# A nanobody on the acidic helix and end strand of a nuclease-family protein

The most distinctive feature of this site is a glutamate one residue from the end of the target chain. It lies on a strand, so a binder can reach both its negative charge and its backbone. Beside it runs a helix with more glutamates, broken up by small alanines.

The target is a bacterial protein of the PD-(D/E)XK nuclease superfamily, a large group that includes many DNA-cutting enzymes. The binder is a nanobody, a single antibody domain that makes contact mainly through three loops, CDR1, CDR2 and CDR3. Both chains are numbered sequentially from their first residue.

Target sequence: MLGLLLNLKDNYQIKSNRESGFGRYDIMIIPRNREKSGIIIEFKKISSNKEEALEKAAAEALEQIERKKYEQELLRIGVKRIIKVAIVFSGKKVKIREA

Starting nanobody: QVQLVESGGGLVQAGGSLRLSCAASGFTDDYYTMGWYRQAPGKEREFVAAISMLSGNTYYADSVKGRFTISRDNAKNTVYLQMNSLKPEDTAVYYCAVRPLTRTTLGERYIYWGQGTQVTVSS

Here is the predicted structure of the unmutated complex.
């Protein structure tokens, strides 16, 4: 995931925050042109493969993005549109949800 | 279909209390916030309080902190707003609001609104 984002560096600043011990990472993709969308991604790894557990983990991740105030940080520097995304992994399964 | 049923509004003397209720139906999970907005005549609708049905985290406007308490009953998909120490400036139509934590399968973000209940605080 991060390696794919490095190809965008001319137009975007990429900040990451790794939360060790629990398989959680936050990525902010910050457009140098403030008219473009910023992206906040919360990654989460869980052990259950059950669809309900994946859905719940995605909802929890989105709520955590709101708690961490990353949106306020981006708005303060002039980013006008912000996309907030949760990506949850469980073995071979991936769940993606946008706020 | 999503439905919001509000109750508990009315007329009360300044310093008094009221309790508002809002029951939600048409949701299959708890991945939403529920809360209250209010609108006084000639003013824009403003945020009052909200609670996450998922986490239980609560949020309050500064103007109501310490006087209003929001709570939830997940078994009934219901939230309550206990309003104490009411002031004439709390007079407004109070609207229940529900906001899903995730977009719909069609990509929409949508706030569901109740019909509103009148709260009038007389001096």
């Amino acid at each position: 995931m991060l390696g794919l984002l490095l190809n965008l560096k001319d137009n975007y600043q990429i900040k990451s925050n790794r939360e060790s011990g629990f398989g959680r990472y936050d990525i902010m993709i910050i457009p140098r042109n403030r008219e473009k969308s910023g992206i906040i991604i919360e990654f989460k790894k869980i052990s259950s493969n059950k669809e309900e557990a994946l859905e719940k983990a995605a909802a929890e991740a989105l709520e955590q993005i709101e708690r961490k105030k990353y949106e306020q940080e981006l708005l303060r520097i002039g980013v006008k549109r912000i996309i907030k995304v949760a990506i949850v992994f469980s073995g071979k399964k991936v769940k993606i949800r946008e706020a | 279909q999503v439905q919001l049923v509000e109750s508990g509004g009315g007329l009360v003397q300044a310093g008094g209390s009221l309790r508002l209720s809002c029951a939600a139906s048409g949701f299959t999970d708890d991945y939403y916030t529920m809360g209250w907005y209010r609108q006084a005549p000639g003013k824009e609708r403003e945020f009052v309080a909200a609670i996450s049905m998922l986490s239980g985290n609560t949020y309050y406007a500064d103007s109501v902190k310490g006087r209003f308490t929001i709570s939830r009953d997940n078994a009934k998909n219901t939230v309550y707003l206990q309003m104490n120490s009411l002031k004439p400036e709390d007079t407004a139509v109070y609207y229940c609001a529900v906001r899903p934590l995730t977009r719909t399968t069609l990509g929409e973000r949508y706030i569901y609104w109740g019909q509103g209940t009148q709260v009038t605080v007389s001096s």

The glutamate is the target's Glu98, flanked by Ile96, Arg97 and Ala99. The helix offers Glu52, Glu55, Lys56, Ala58, Ala59, Glu60, Leu62, Glu63 and Arg67.

In the starting design, CDR1 placed Tyr31 against Glu55, Lys56 and Ala59, with a hydrogen bond to the backbone of Lys56. In CDR2, Leu54 covered Lys56, Ala59 and Glu60, while Ser52 and Ser55 hydrogen-bonded to Glu63. In CDR3, Thr102 rested on Leu62 and Arg97. Arg103 paired with Glu98 through both backbone and charge, and Arg109 touched Ala99 but sat near the like-charged Lys84.

Structures and outcomes alike were computed, each variant being judged on its predicted interface; nothing was measured, and whether any of these designs really binds is unknown. Each variant is compared with the reference, the best design up to that point.

## Isoleucine in place of Leu101, histidine in place of Arg103, glycine in place of Leu106, aspartate in place of Ile111

All four changes fell in CDR3. Binding after them was predicted to be stronger, and the variant became the reference. Leu101 had only grazed the target, whereas Ile101 settled on Ala59 and Glu63. His103 gave up arginine's salt bridge with Glu98 but kept the backbone pairing, and Gly106 added a backbone hydrogen bond to Glu98. Residue 111 had no steady contact before or after. The gain may come from the closer fit along the strand and helix, but the four changes cannot be separated.

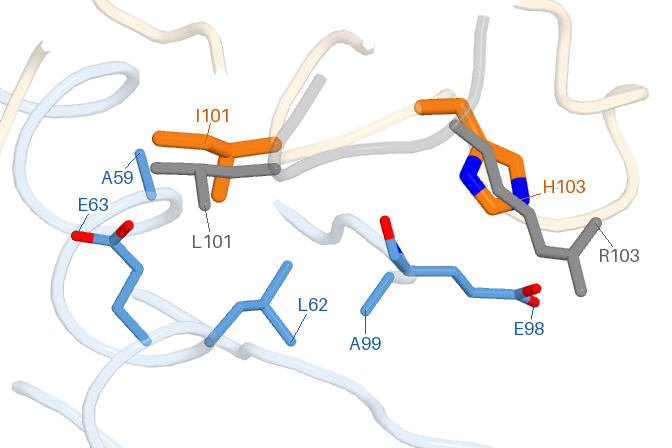
Isoleucine in place of Leu101 and histidine in place of Arg103, near Ala59, Leu62, Glu63, Glu98 and Ala99 of the target; old side chains are gray, new ones orange and target residues blue. Throughout, dashed lines are the polar contacts of just the one model drawn; the description keeps to bonds found in a majority of the models.

## Isoleucine in place of Thr33

This change sat in CDR1. On this prediction, it would make binding no different, and the reference stayed as it was. Thr33 had only brushed the target's Glu63, and Ile33 did the same. With so light a contact, swapping a small polar side chain for a greasy one probably had little to act on.

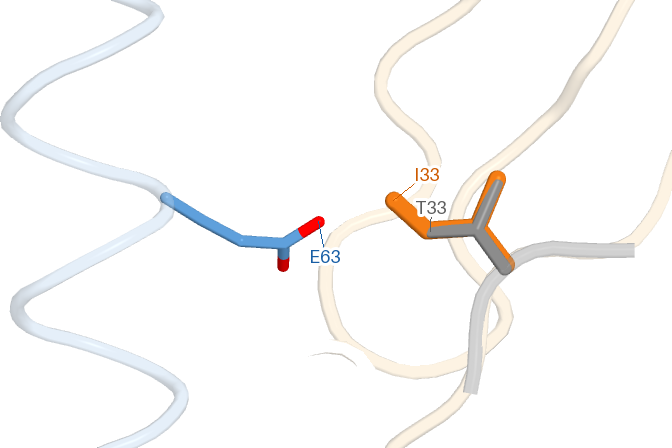
Isoleucine in place of Thr33, near the target's Glu63.

## Asparagine in place of Ile101

Here the residue at 101 in CDR3 changed again. With asparagine, the predicted hold of the binder on the target loosened greatly, and the reference was kept. Ile101 had been resting on Ala59 and Glu63; the variant could no longer be placed on the target with confidence. Asparagine is polar, and it probably makes a poor substitute for a greasy side chain against Ala59.

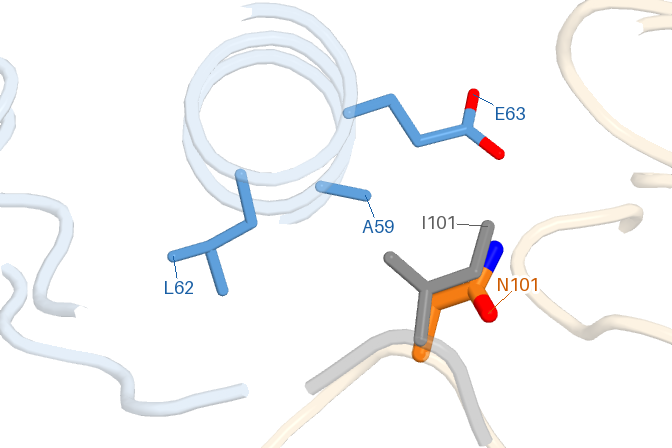
Asparagine in place of Ile101, laid onto the earlier design's pose, near Ala59, Leu62 and Glu63.

## Tryptophan in place of Ile101

The same position now received a large aromatic side chain. Binding after this change was predicted to be far weaker, so Ile101 remained. Its contacts with Ala59 and Glu63 were again lost along with a dependable placement of the binder. Tryptophan is greasy enough, so its bulk is the likelier problem.

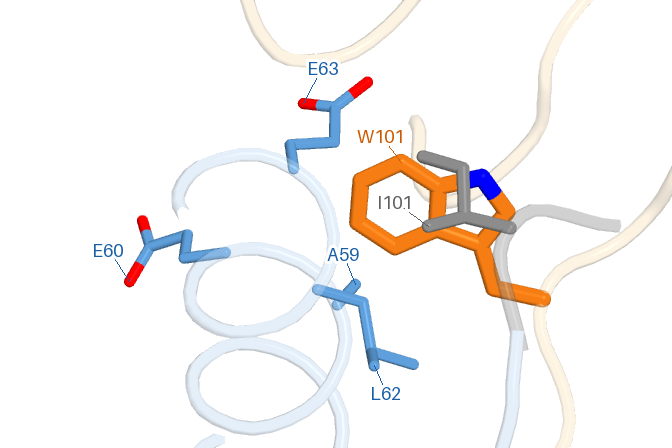
Tryptophan in place of Ile101, laid onto the earlier design's pose, near Ala59, Glu60, Leu62 and Glu63.

## Asparagine in place of Asp30

This change was in CDR1, next to Tyr31. On this prediction, it would make binding stronger, and Asn30 was carried forward. Neither aspartate nor asparagine made a steady contact with the target, so the contacts do not explain the gain. One possibility is that removing a negative charge eased a longer-range repulsion from the glutamate-rich surface.

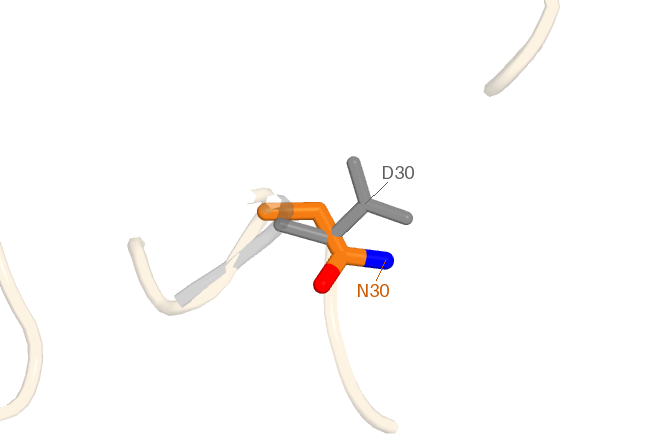
Asparagine in place of Asp30, with no target residue close enough to be drawn.

## Proline in place of Ser55, valine in place of Ile101, glutamine in place of Thr105, arginine in place of Gly106

One change fell in CDR2 and three in CDR3. With all four, the predicted hold of the binder on the target loosened greatly, and none was kept. In the reference, Ser55 hydrogen-bonded to Glu63, Ile101 rested on Ala59 and Glu63, Thr105 skimmed the end strand, and the backbone of Gly106 hydrogen-bonded to Glu98. No reliable arrangement replaced these. Proline's side chain cannot form serine's hydrogen bond, which may have contributed, but the blame cannot be divided.

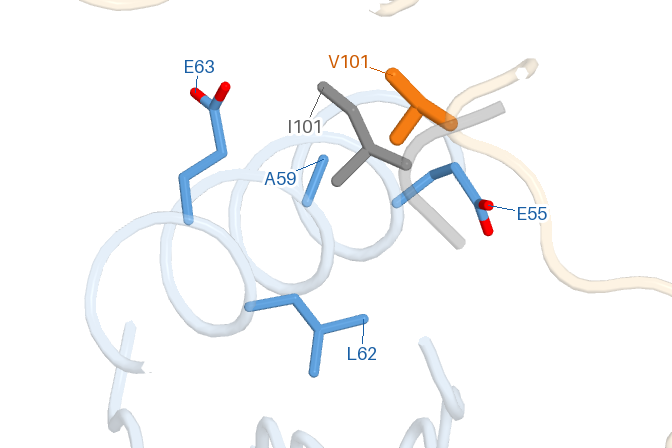
Valine in place of Ile101, laid onto the earlier design's pose, near Glu55, Ala59, Leu62 and Glu63.

## Arginine in place of Ser55

This variant changed Ser55 alone. Binding after the change was predicted to be far weaker, and serine stayed in the reference. The hydrogen bond from Ser55 to Glu63 was lost with the confident pose. Arginine's positive charge should have suited a glutamate, so size is the more likely obstacle: a long side chain had to go where a very small one had been.

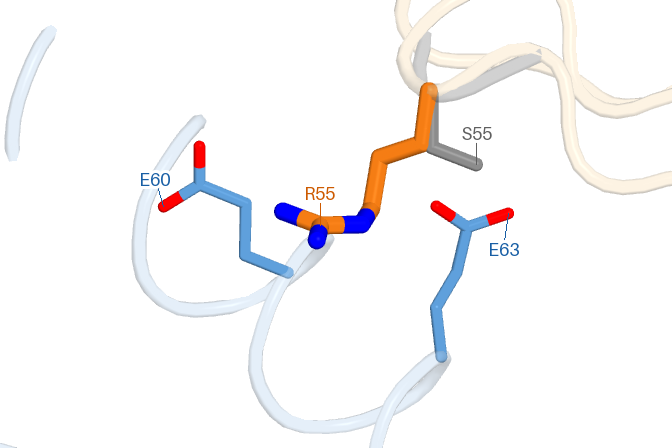
Arginine in place of Ser55, laid onto the earlier design's pose, near Glu60 and Glu63.

## Histidine in place of Tyr31, phenylalanine in place of Leu54

These changes touched CDR1 and CDR2 together. On this prediction, they would make binding far weaker, and the reference was unchanged. Tyr31 had covered Glu55, Lys56 and Ala59, and Leu54 had covered Lys56, Ala59 and Glu60, so both lay on the same stretch of helix. The variant had no trustworthy pose there. Histidine is smaller and more polar than tyrosine, and phenylalanine is bulkier than leucine; either could have upset the fit.

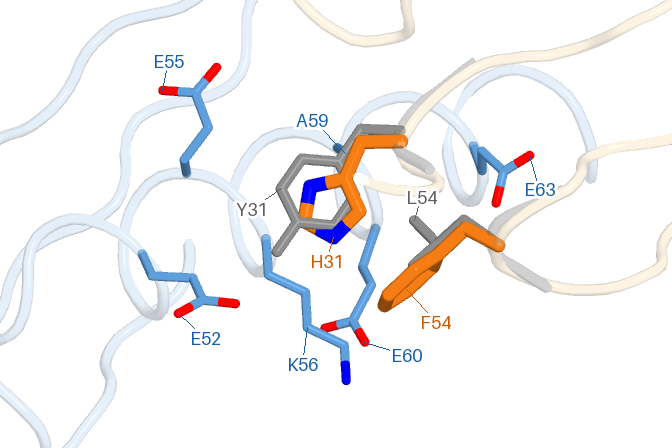
Phenylalanine in place of Leu54 and histidine in place of Tyr31, laid onto the earlier design's pose, near Glu52, Glu55, Lys56, Ala59, Glu60 and Glu63.

## Valine in place of Thr105

This change was in CDR3, beside the target's end strand. With valine, the predicted hold of the binder on the target tightened, and Val105 joined the reference. Thr105 had only skimmed Ile96, Arg97 and Glu98, while Val105 lay firmly against all three. Valine is about threonine's size but lacks its hydroxyl, so the likely benefit is a greasier surface, particularly beside Ile96.

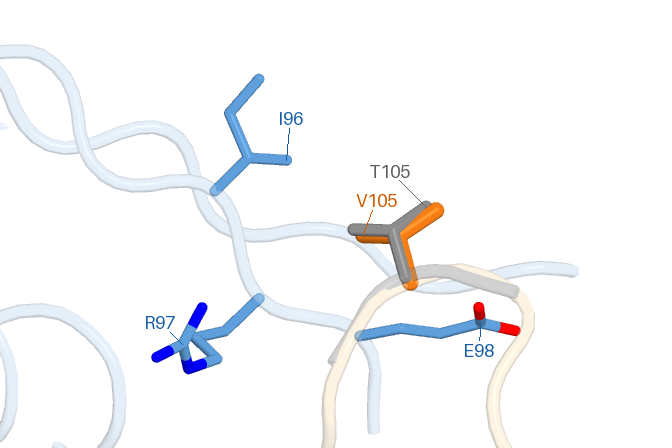
Valine in place of Thr105, near Ile96, Arg97 and Glu98.

## Tyrosine in place of Thr102

This CDR3 position lies between helix and strand. Binding after the change was predicted to be far weaker, and Thr102 was retained. Yet Tyr102 kept the contacts with Ala59, Leu62 and Arg97 and added a hydrogen bond to Glu55, while Ile101 gained contact with Leu62. The one listed loss was His103's contact with Ala99, which seems too small to account for the drop. The contacts leave this result unexplained.

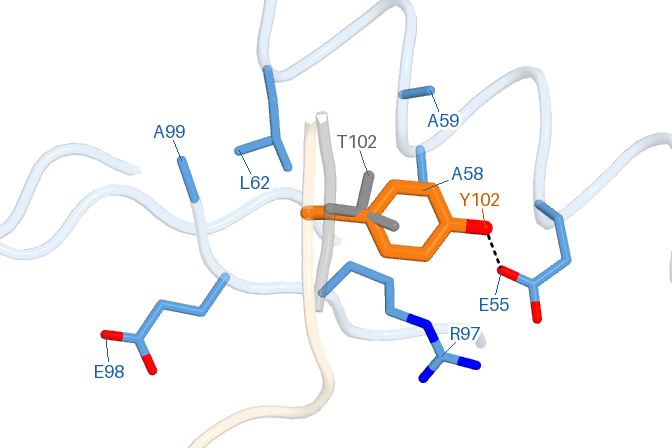
Tyrosine in place of Thr102, near Glu55, Ala58, Ala59, Leu62, Arg97, Glu98 and Ala99.

## Histidine in place of Leu54

Here the CDR2 leucine changed on its own. On this prediction, histidine would make binding far weaker, so Leu54 stayed. The leucine had lain across Lys56, Ala59 and Glu60, and with histidine the binder's position became uncertain. A polar ring is probably a poor replacement for a greasy, flexible side chain on this part of the helix.

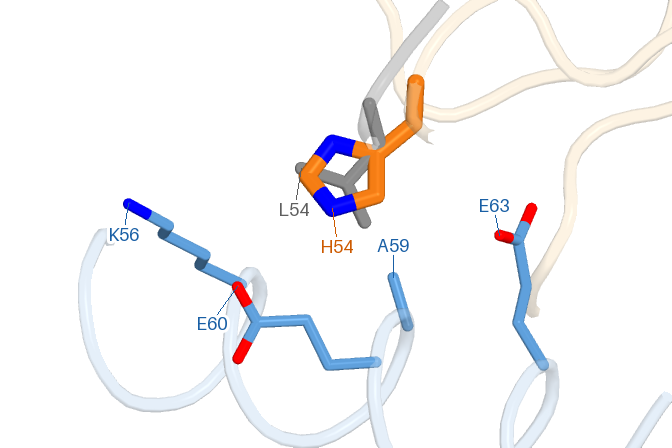
Histidine in place of Leu54, near Lys56, Ala59, Glu60 and Glu63.

## Arginine in place of Tyr31, tyrosine in place of Leu54, isoleucine in place of Thr102, arginine in place of Gly106

These four changes spanned all three CDRs. With them, the predicted hold of the binder on the target loosened greatly, and all were dropped. They replaced the Tyr31 and Leu54 contacts on the helix, Thr102's contacts with Ala59, Leu62 and Arg97, and the glycine whose backbone hydrogen-bonded to Glu98. No confident arrangement emerged in their place. With so much altered at once, no single cause can be named.

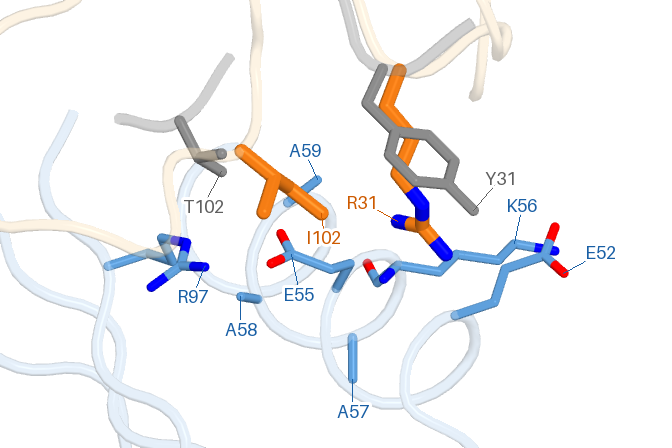
Isoleucine in place of Thr102 and arginine in place of Tyr31, laid onto the earlier design's pose, near Glu52, Glu55, Lys56, Ala57, Ala58, Ala59 and Arg97.

## Lysine in place of Ser52

This CDR2 change put a long, positive side chain opposite acidic Glu63. Binding after it was predicted to be far weaker, and Ser52 was kept. The serine's hydrogen bond to Glu63 disappeared with the reliable pose. As opposite charges should attract, lysine's length is the likelier difficulty.

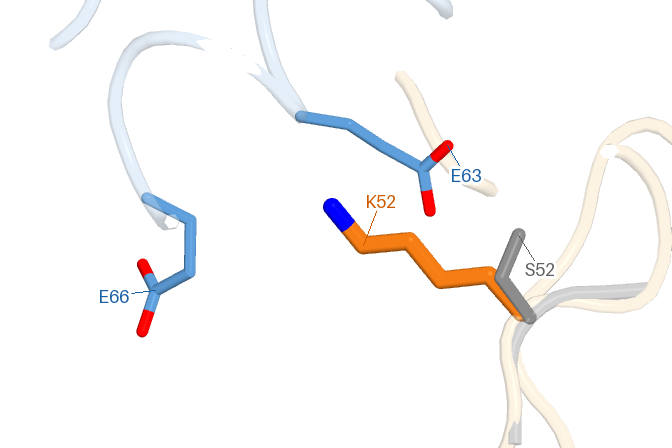
Lysine in place of Ser52, laid onto the earlier design's pose, near Glu63 and Glu66.

## Glutamine in place of Tyr31, alanine in place of Gly106

This pair joined a CDR1 change to a CDR3 change. On this prediction, it would make binding far weaker, and the reference held. Tyr31's contacts with Glu55, Lys56 and Ala59 and Gly106's backbone hydrogen bond to Glu98 were no longer confidently modelled. Glutamine lacks tyrosine's aromatic ring, a plausible loss, but alanine's part cannot be ruled out.

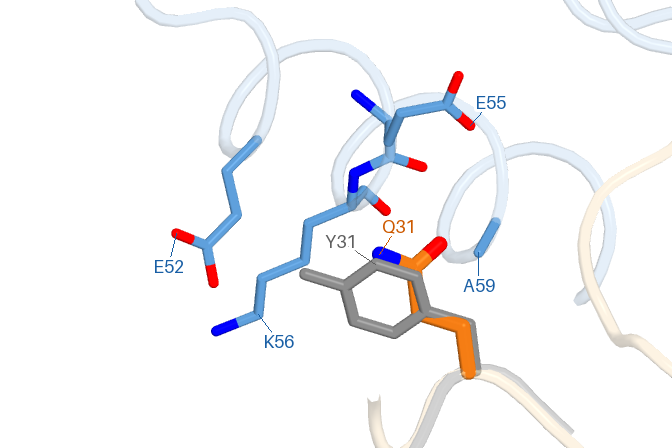
Glutamine in place of Tyr31, laid onto the earlier design's pose, near Glu52, Glu55, Lys56 and Ala59.

## Valine in place of Ser52, phenylalanine in place of Leu54, arginine in place of Ser55, isoleucine in place of Val105

Three changes in CDR2 came with one in CDR3. With them, the predicted hold of the binder on the target loosened greatly, and the reference did not move. Both serine hydrogen bonds to Glu63, Leu54's cover of the helix and Val105's contact with the strand were all put at risk, and no dependable pose resulted. Arginine at 55 had already fared badly alone, so it may have been enough by itself; the other three remain untested singly.

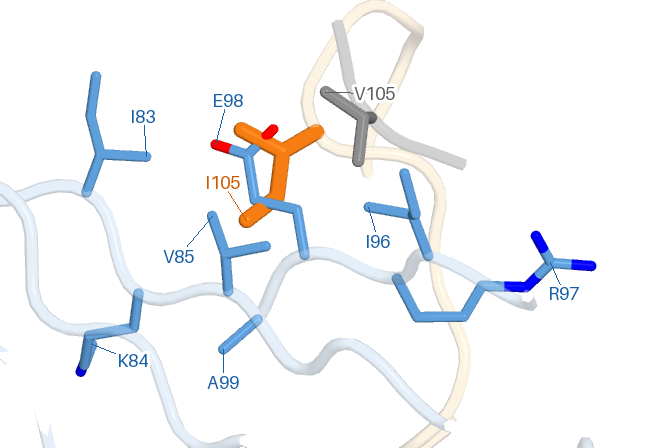
Isoleucine in place of Val105, laid onto the earlier design's pose, near Ile83, Lys84, Val85, Ile96, Arg97, Glu98 and Ala99.

## Asparagine in place of Ser52

This was a milder change at the CDR2 serine, from one polar side chain to another. Binding after it was predicted to be far weaker, and serine remained. The hydrogen bond to Glu63 was not recovered in any confident pose. Asparagine can also hydrogen-bond, so its somewhat larger size is the likelier reason.

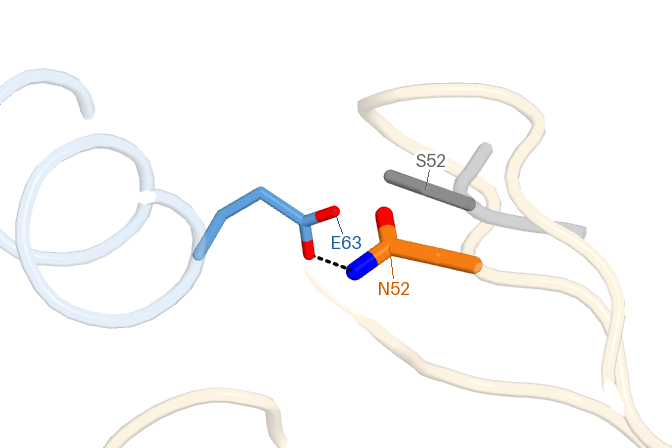
Asparagine in place of Ser52, near the target's Glu63.

## Arginine in place of Tyr59, lysine in place of Arg99

One change lay in CDR2, the other in CDR3. On this prediction, the pair would make binding stronger, and both were carried forward. Tyr59 had barely met Glu63, and Arg59 made no steady contact; nor did residue 99 before or after. Elsewhere, the binder's Arg109 gained a salt bridge with Glu98, while His103 kept its backbone pairing but lost its other contacts with Glu98 and Ala99. The new salt bridge may account for the gain, though which change led to it is unclear.

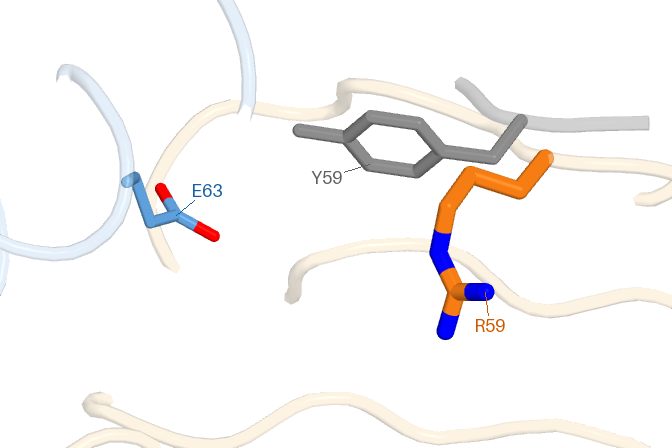
Arginine in place of Tyr59, near the target's Glu63.

## Isoleucine in place of Asn57

This CDR2 change lay towards the far end of the helix. With isoleucine, the predicted hold of the binder on the target was essentially unchanged, and Asn57 stayed. Asparagine had just touched the target's Arg67, and isoleucine rested on it more fully. A greasy side chain probably gains little from a charged partner like this.

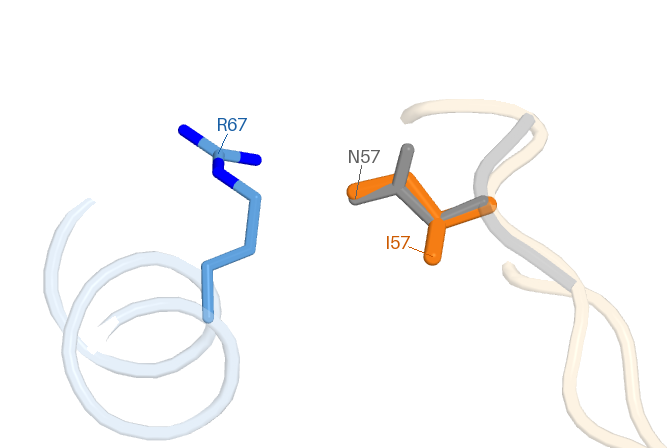
Isoleucine in place of Asn57, near the target's Arg67.

## Phenylalanine in place of Tyr31, tyrosine in place of Ser55

CDR1 and CDR2 changed together here. Binding after the pair was predicted to be far weaker, and neither was adopted. Tyr31's contacts with Glu55, Lys56 and Ala59 and Ser55's hydrogen bond to Glu63 gave way to an uncertain pose. Phenylalanine keeps the ring and loses only the hydroxyl, while tyrosine is far larger than serine. The bulk at 55 is the likelier culprit, given arginine's failure there, but the pair does not prove it.

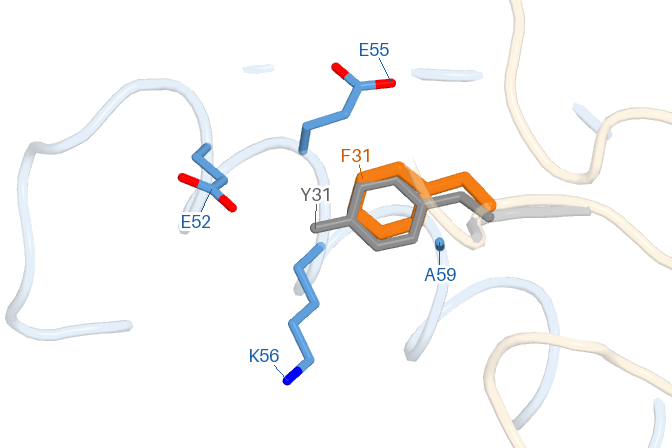
Phenylalanine in place of Tyr31, laid onto the earlier design's pose, near Glu52, Glu55, Lys56 and Ala59.

## The final design

The best design was the one with arginine at 59 and lysine at 99, built on the earlier gains. It was predicted to bind far better than the starting nanobody, with moderate confidence in its interface.

Final nanobody: QVQLVESGGGLVQAGGSLRLSCAASGFTDNYYTMGWYRQAPGKEREFVAAISMLSGNTRYADSVKGRFTISRDNAKNTVYLQMNSLKPEDTAVYYCAVKPITHTVGGERYDYWGQGTQVTVSS

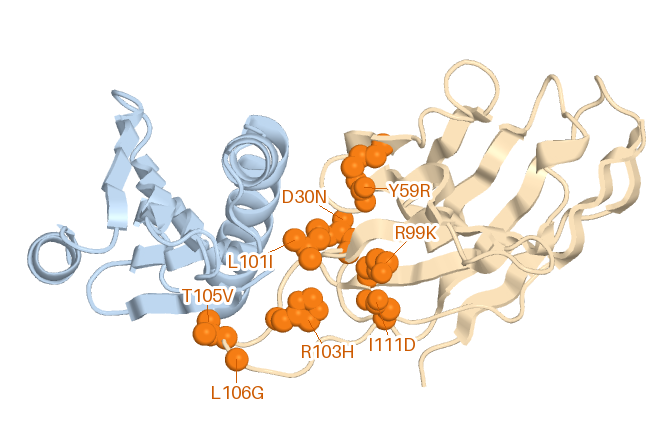
The whole final complex, with the target pale blue, the binder pale orange and the side chains that differ from the start shown as orange spheres.

## What this target wants from a binder

On the helix, the predictions favor small serines at binder positions 52 and 55, each hydrogen-bonded to Glu63. Lysine or asparagine at 52 and arginine at 55 each did badly alone, so added size looks risky even when the charge or polarity seems suitable. Leucine is favored at 54 over histidine; larger aromatics there failed only in combinations. Tyr31 is worth keeping, although its replacements were never tested alone.

Position 101 calls for a mid-sized greasy side chain against Ala59 and Glu63. Isoleucine served well, while asparagine and tryptophan did not; valine was tried only alongside other changes. Threonine is the safer choice at 102, since tyrosine was much worse despite its added contacts.

Along the strand, the predictions favor valine at 105 against Ile96, Arg97 and Glu98. They also favor keeping the backbone pairing of residue 103 with Glu98 and glycine at 106, though larger residues at 106 always came with other changes. Arg109 suits Glu98 as a positive partner.

Away from the direct contacts, removing the negative charge at 30 was favored, in keeping with so acidic a surface. Positions 33 and 57 tolerated isoleucine without benefit, so they offer less than the tightly fitted centre, where bulk and mismatched polarity are the main things to avoid.